Engineer: The target is a bacterial AMP-activated protein kinase glycogen-binding domain-containing protein: MATHNAGKKKVVFSCKANPGDEVFIAGSFNDWEPAAIPLVDEKGDGNFQKTLFLPKGRHEYKFVINGVWSLDTSCPEWTSNGMGSLNSVIDVQ

The starting minibinder is: SRRRRIIEFLEKRLEMAKNSEPNAQEDYDNILVLKRYMTADEQEKAEEVMEAIEEYKKVEGISEEKREEAKEEIIEKYEELLEVLNQ

Co-folded model of the target and the binder:
Amino acid sequence: MATHNAGKKKVVFSCKANPGDEVFIAGSFNDWEPAAIPLVDEKGDGNFQKTLFLPKGRHEYKFVINGVWSLDTSCPEWTSNGMGSLNSVIDVQ
Amino acid sequence: SRRRRIIEFLEKRLEMAKNSEPNAQEDYDNILVLKRYMTADEQEKAEEVMEAIEEYKKVEGISEEKREEAKEEIIEKYEELLEVLNQ
Repeated sequence: MATHNAGKKKVVFSCKANPGDEVFIAGSFNDWEPAAIPLVDEKGDGNFQKTLFLPKGRHEYKFVINGVWSLDTSCPEWTSNGMGSLNSVIDVQ
Repeated sequence: SRRRRIIEFLEKRLEMAKNSEPNAQEDYDNILVLKRYMTADEQEKAEEVMEAIEEYKKVEGISEEKREEAKEEIIEKYEELLEVLNQ
């Protein structure tokens, strides 16, 4: 089965939240749709993860936890959106 | 510069807190991420903002008087942080 991810890089996103929370990631790569890309807490310990395949370059994102937008506090890079909020930034190498 | 962008961002958050209710968890997370780019003295002031936010979170549902007191503390600590950032 051919991969649809040729030329993209594997990126693992992790979000610490409470077991049972509903966690999504939204960003430039999915037009900021807040409920399209779920993270999974496979161990039930509040460590939510999702692997995405992203092109090289800069991507902006946030987590959505129980409907509330949240910065990725484990990500050191950020950018201001000019509206009083920050987006997390990953530079895919 | 990164430093100027941090100052401008925090000035905007301070103004938002003065004119409405702070978004306590968002402000906490912003400071946590931004303090990486601060000096040790600036980080101490940033931690004072985070502590004020924690107090606000504890009291915001208890009484309007305590919530307003805690909000004023957040504003004061933001102002102190911005003062050292502008030195």

Analyst: All structures and binding effects here are computed, not measured in a laboratory.

Engineer: Should I expect p.Arg2Glu/p.Arg13Trp/p.Tyr37Phe to leave binding intact, or change it?

Analyst: Change it, much for the worse, by prediction. In the starting binder, Arg2 and Tyr37 lie against target Trp78, while Tyr37 and Arg13 hydrogen-bond to the backbones of target Pro76 and Gly84, respectively. The mutant reverses a charge and removes those polar groups. It has no reliable pose, and no single mutation can be blamed. The starting design remains the baseline.

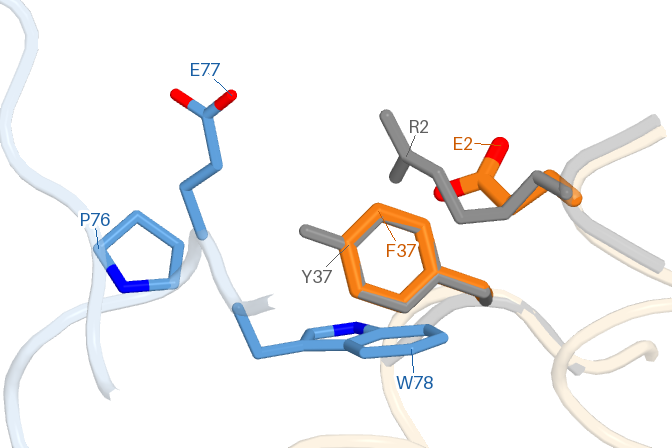
Binder p.Tyr37Phe and p.Arg2Glu, overlaid on the starting pose near target Pro76, Glu77 and Trp78, with old side chains gray, new ones orange and target residues blue. Only one of the repeated predictions is pictured each time, with dashes for its possible hydrogen bonds; the text goes by what most predictions agree on, which may be fewer bonds.

Engineer: Is the p.Tyr37His mutant a stronger binder than the baseline?

Analyst: Yes, it is predicted to be much stronger. Histidine, in the binder's second helix, keeps tyrosine's bond to target Pro76 and its packing on Trp78, and adds a hydrogen bond to Trp78. Neighbouring binder Arg36 also bonds to the target's Cys75 backbone. The smaller ring, with its polar nitrogens, seems to fit this site better. This becomes the baseline.

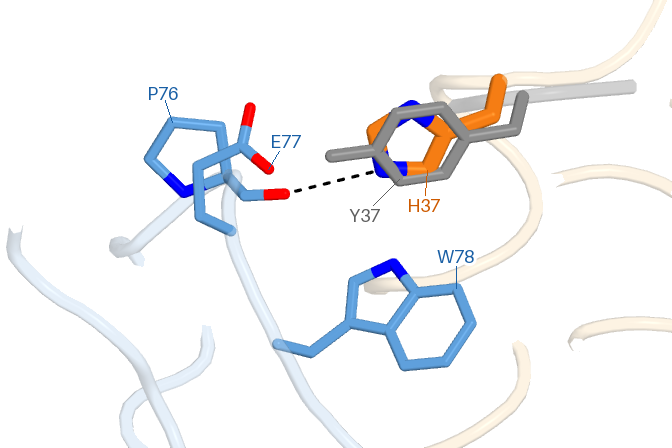
Binder p.Tyr37His beside target Pro76, Glu77 and Trp78.

Engineer: Predict the effect of p.Arg5Glu/p.Asp29Ser/p.Asn30Asp on complex formation.

Analyst: It is predicted to be favoured. Binder Asp29 rests on target Thr73, whereas serine hydrogen-bonds to Ser70 and the Leu71 backbone. Binder position 30 still packs on target Leu86, and position 5 still only grazes Trp78. Binder Leu32 loses its packing on target Thr73, but Arg2 bonds to the target's Trp78 backbone, Gln25 pairs backbones with target Trp69, and Glu26 forms a salt bridge with target Lys62. Serine's small hydroxyl side chain may help, though its share isn't isolated. All three mutations carry forward.

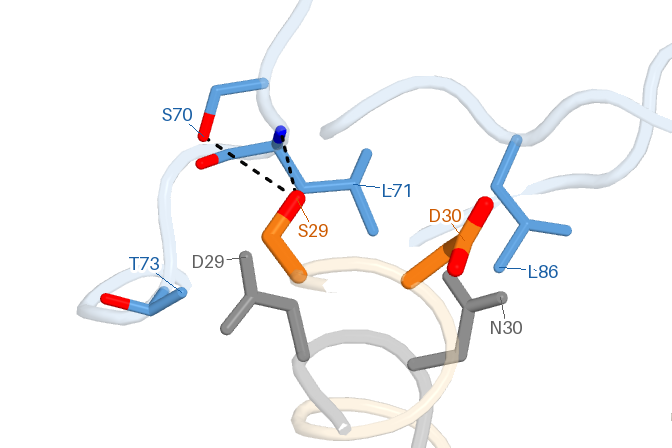
Binder p.Asp29Ser and p.Asn30Asp with target Ser70, Leu71, Thr73 and Leu86.

Engineer: Would p.Phe9Tyr/p.Leu34Val/p.His37Gln change binding?

Analyst: Yes, for the worse in the model, so the baseline stays. Binder Tyr9 covers target Gly84, Ser85 and Leu86 as phenylalanine does. But where Leu34 spans target Trp78 and Leu86, the shorter valine reaches only Trp78, and Gln37 gives up histidine's bond and packing there. The binder's loop residues Gln25 and Asp27 also lose their backbone bonds to target Trp69. Any of these losses could contribute.

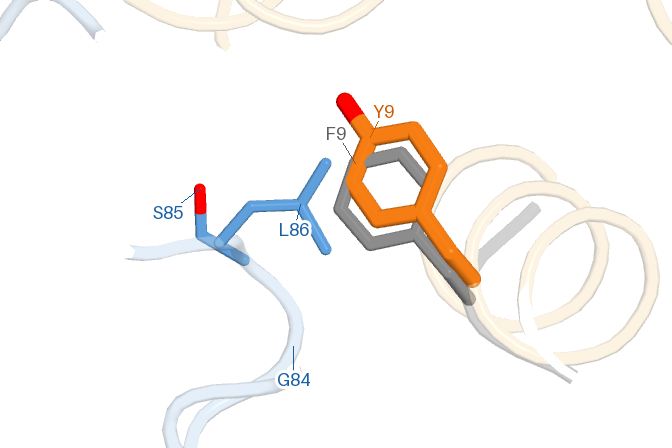
Binder p.Phe9Tyr against target Gly84, Ser85 and Leu86.

Engineer: Does p.Arg13Lys/p.Ser20Gly/p.Val49Leu bind more strongly than the baseline?

Analyst: Yes, it is predicted to. Lys13, in the binder's first helix, rests against target Gly84 instead of hydrogen-bonding to its backbone. Binder positions 20, in a loop, and 49, in the third helix, make no lasting target contact before or after. The contacts don't explain the gain, but this mutant is the new baseline.

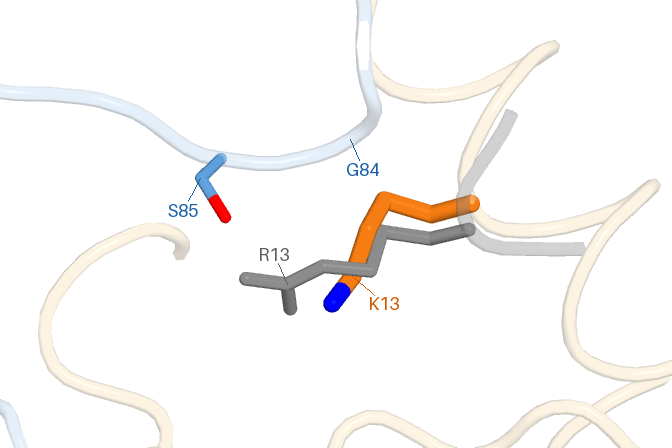
Binder p.Arg13Lys near target Gly84 and Ser85.

Engineer: What does p.Arg2Ile/p.Glu26Lys/p.Arg36Ala do to complex formation?

Analyst: It is predicted to be strongly disfavoured, with no dependable pose, so the baseline holds. There, binder Arg2 forms a salt bridge with target Glu77, Glu26 pairs with target Lys62, and Arg36 bonds to the target's Thr73 and Cys75 backbones. Isoleucine and alanine side chains cannot make such bonds, and Lys26 would face a like charge. The effects may well add up.

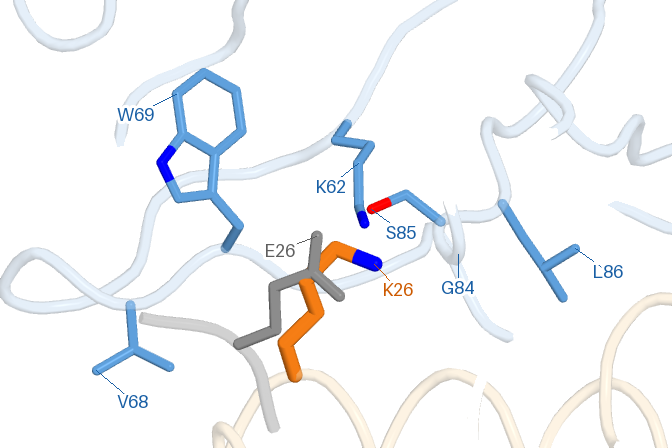
Binder p.Glu26Lys, overlaid on the baseline pose near target Lys62, Trp69 and Ser85.

Engineer: Should I expect p.Arg2Trp/p.Glu5Gln/p.Phe9Leu to alter binding?

Analyst: Yes, the prediction is far worse, and the baseline stands. Binder Trp2 still lies on target Trp78 but lacks arginine's salt bridge and backbone bond. Gln5 loses a marginal touch, while Leu9 keeps phenylalanine's partners. Binder Ile6 and Lys13 also come off the target, suggesting that the first helix is less well seated.

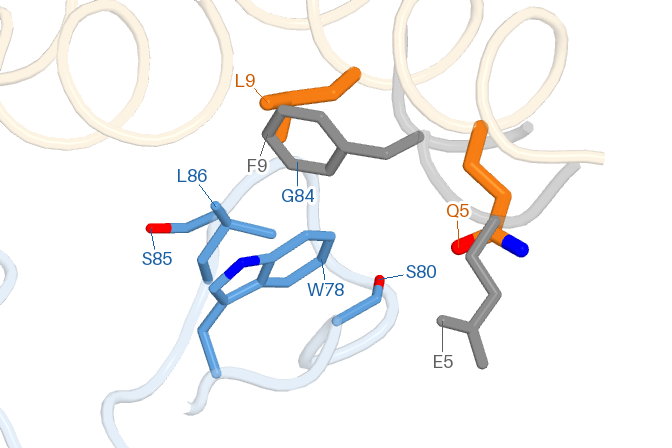
Binder p.Phe9Leu and p.Glu5Gln with target Trp78, Gly84, Ser85 and Leu86.

Engineer: Is p.Arg2Ser/p.Glu5Asp/p.Leu34Trp stronger than the baseline?

Analyst: No, it is predicted to be far weaker and is dropped. No trustworthy pose emerges. Binder Ser2 lacks the charge and reach to pair with target Glu77, and Trp34 may be too bulky for leucine's place against target Trp78 and Leu86. Neither effect can be separated from the other, or from shortening binder Glu5.

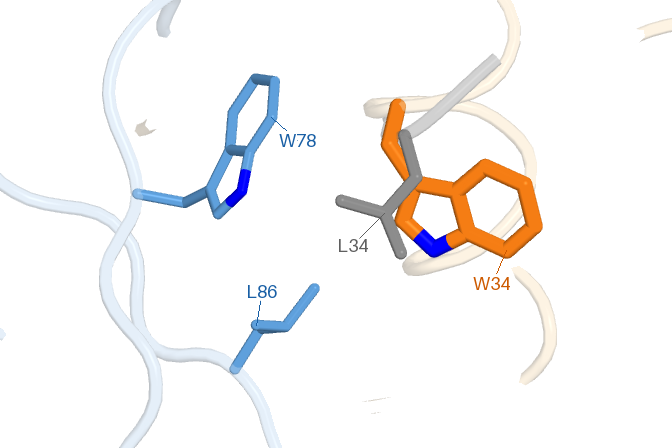
Binder p.Leu34Trp beside target Trp78 and Leu86.

Engineer: Predict how p.Leu34Tyr alone affects complex formation.

Analyst: It should be strongly disfavoured, so leucine stays. Tyrosine still touches target Trp78 and Leu86, and the binder's loop picks up contacts with target Val68 and Trp69. However, binder Arg2 loses its bond to target Trp78, and Ile6 and Lys13 lose their packing. The larger ring plausibly pushes the first helix out of position.

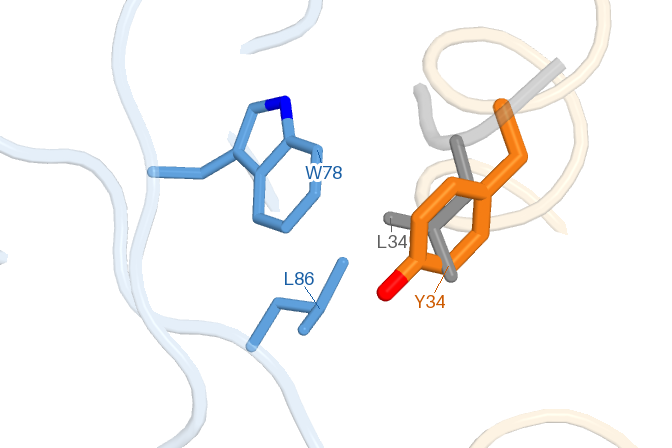
Binder p.Leu34Tyr against target Trp78 and Leu86.

Engineer: Will p.Phe9Leu/p.Lys18Arg/p.Ser29Asp leave binding intact?

Analyst: No, modelled binding worsens, and the baseline is unchanged. Binder Leu9 keeps the same partners, and position 18 stays off the interface. Asp29 trades serine's bond and packing at target Leu71 for contacts with Ser70 and Thr73. Despite new bonds to target Gly84 and Ser85, the binder loses its backbone pairing with Trp69. That fits a preference for serine at 29, without proving it.

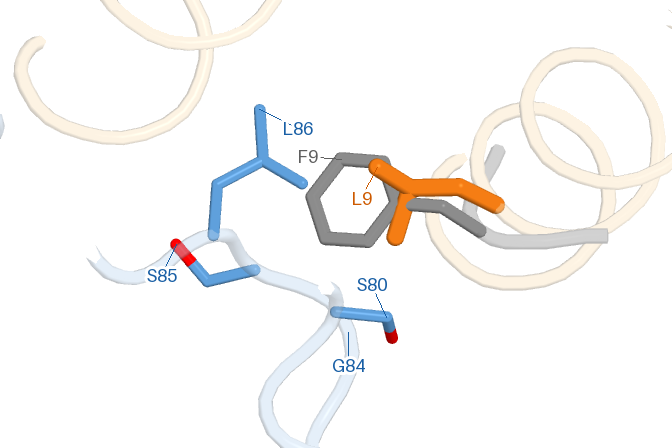
Binder p.Phe9Leu with target Ser80, Gly84, Ser85 and Leu86.

Engineer: Is the p.Met16Ala/p.Leu32Phe/p.Leu34Phe mutant a tighter binder?

Analyst: No, it is computed to be much weaker, so we keep the baseline. Binder Ala16 loses methionine's faint touch on target Met83 and Gly84, while Phe32 packs more fully on Thr73. Binder Phe34 retains leucine's partners, but His37 loses its bond to target Trp78, and Asp27 its bond to target Trp69. Added bulk may disturb the second helix's fit.

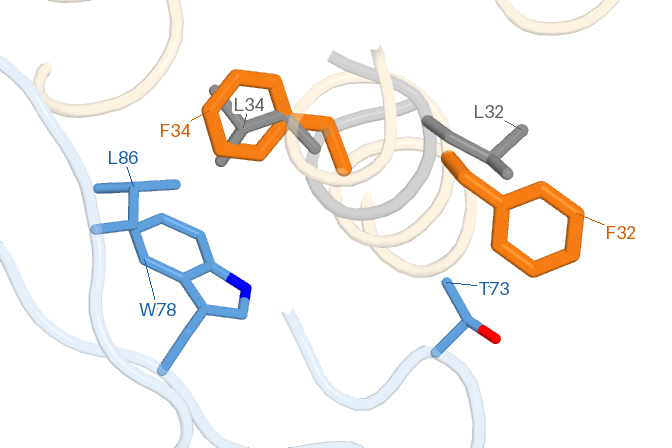
Binder p.Leu34Phe and p.Leu32Phe near target Thr73, Trp78 and Leu86.

Engineer: How does complex formation fare with p.Gln25Glu/p.Glu26Met/p.Leu34Ile?

Analyst: It is predicted to be heavily disfavoured, and nothing carries forward. Binder Glu25 rests on target Val68 instead of pairing with Trp69. Uncharged Met26 merely leans on target Ser85, losing glutamate's bond to it and the Lys62 salt bridge. Ile34, branched nearer the backbone than leucine, misses target Leu86. Binder Asp30 takes up target Lys62, apparently without making good these losses.

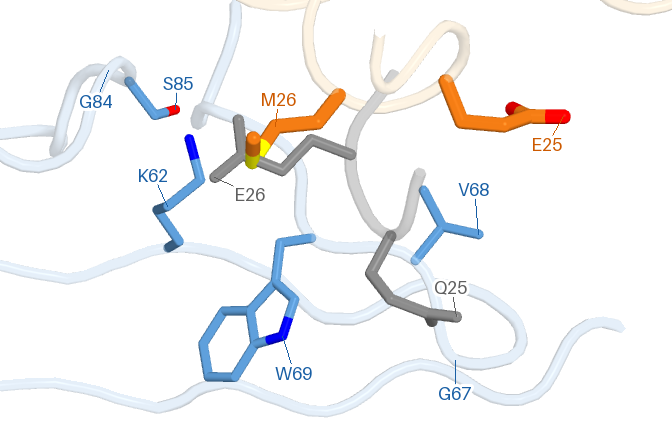
Binder p.Glu26Met and p.Gln25Glu near target Lys62, Val68, Trp69 and Ser85.

Engineer: Should I expect p.Glu26Gln by itself to change binding?

Analyst: Yes, for the worse by prediction, so glutamate stays. Glutamine is similar in size but neutral. It only touches target Ser85, with neither the hydrogen bond nor the salt bridge to Lys62. Binder Gln25 and Asp27 also lose their bonds to target Trp69, suggesting that the charge helps hold the loop along that strand.

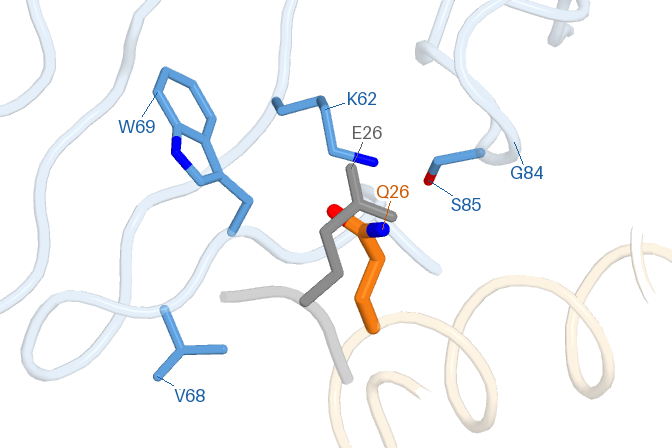
Binder p.Glu26Gln with target Lys62, Trp69 and Ser85.

Engineer: Is p.Arg2Met stronger than the baseline?

Analyst: No, it is predicted to be far weaker, so arginine stays. Methionine preserves the packing on target Trp78, but not the bond to its backbone or the Glu77 salt bridge. The binder loop's backbone pairing with target Trp69 goes too. Arginine's charged tip appears to matter, since a long nonpolar chain isn't enough.

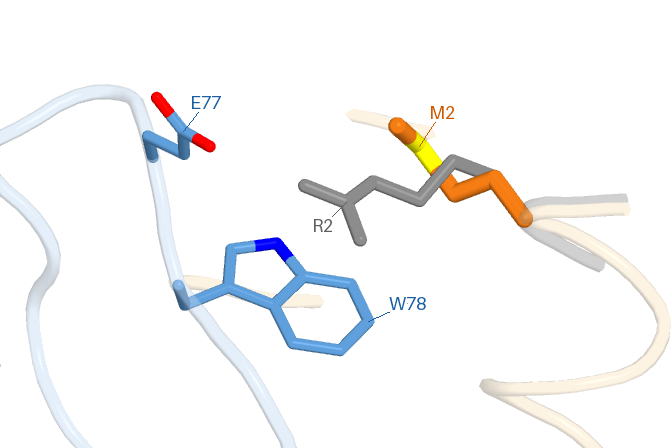
Binder p.Arg2Met beside target Glu77 and Trp78.

Engineer: Predict the effect of p.Leu34Lys on complex formation.

Analyst: It is expected to be strongly disfavoured, and the baseline remains. The model finds no convincing pose. Lysine would put a charge where leucine meets the hydrophobic target residues Trp78 and Leu86, which is probably costly to bury.

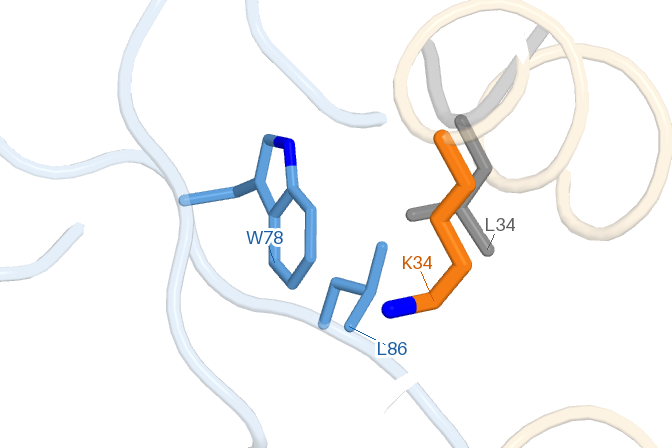
Binder p.Leu34Lys near target Trp78 and Leu86.

Engineer: Would p.Lys13Glu/p.Ser29Leu/p.Leu34Met preserve binding or change it?

Analyst: Change it, with a large predicted loss, so it isn't kept. Binder Glu13 and Met34 keep their predecessors' partners. Leu29, lacking a hydroxyl, loses the bond to target Leu71 and rests on Thr73. The binder loop gains contacts at target Gly84 and Ser85 but loses its bonds to Trp69 and Ser70. Position 29 is a plausible cause, though not isolated.

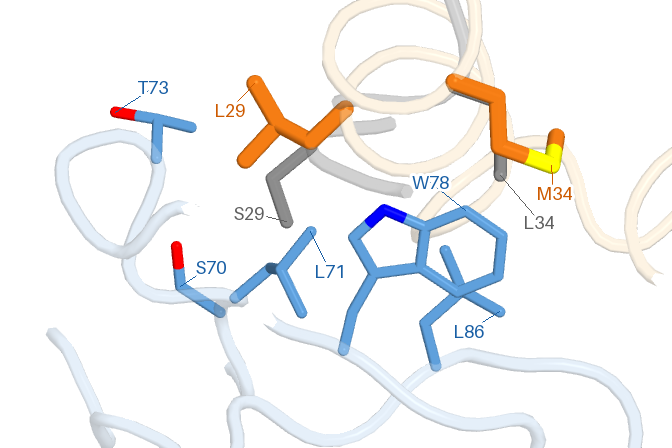
Binder p.Ser29Leu and p.Leu34Met with target Ser70, Leu71, Thr73, Trp78 and Leu86.

Engineer: Which design is best overall?

Analyst: The one carrying p.Arg5Glu/p.Arg13Lys/p.Ser20Gly/p.Asp29Ser/p.Asn30Asp/p.Tyr37His/p.Val49Leu. It is predicted to bind far better than the start, with a confidently modelled interface: SRRREIIEFLEKKLEMAKNGEPNAQEDYSDILVLKRHMTADEQEKAEELMEAIEEYKKVEGISEEKREEAKEEIIEKYEELLEVLNQ

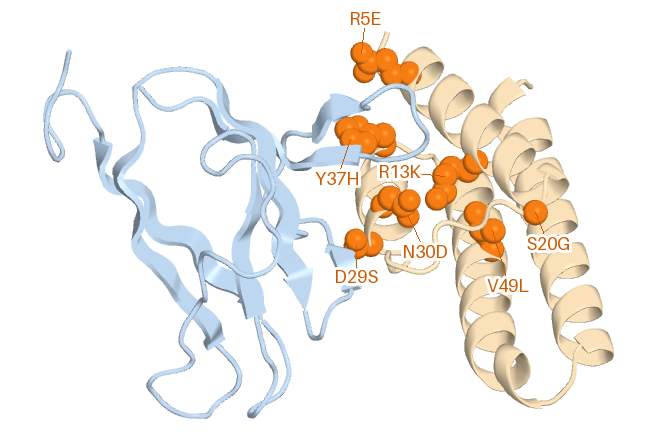
The whole final complex, target pale blue and binder pale orange, with side chains that differ from the start as orange spheres.

Engineer: What does this target want from a binder?

Analyst: The predictions favour close packing around target Trp78 and Leu86, bordered by polar bonds. Binder Ile6, Phe9, Val33 and Leu34 supply nonpolar packing, with leucine preferred at 34. Binder His37 provides a compact ring that hydrogen-bonds to target Trp78, and Arg36 bonds to the target backbone nearby. The charges they favour are arginine at binder position 2, facing target Glu77, and glutamate at 26, facing target Lys62. Binder Gln25 and Asp27 pair backbones with target Trp69, and a small polar serine seems to suit position 29, though that evidence comes only from combined mutations.

The predictions argue against neutralising binder position 2 or 26, putting a bulky ring or a charge at 34, or otherwise loosening the loop's hold on target Trp69.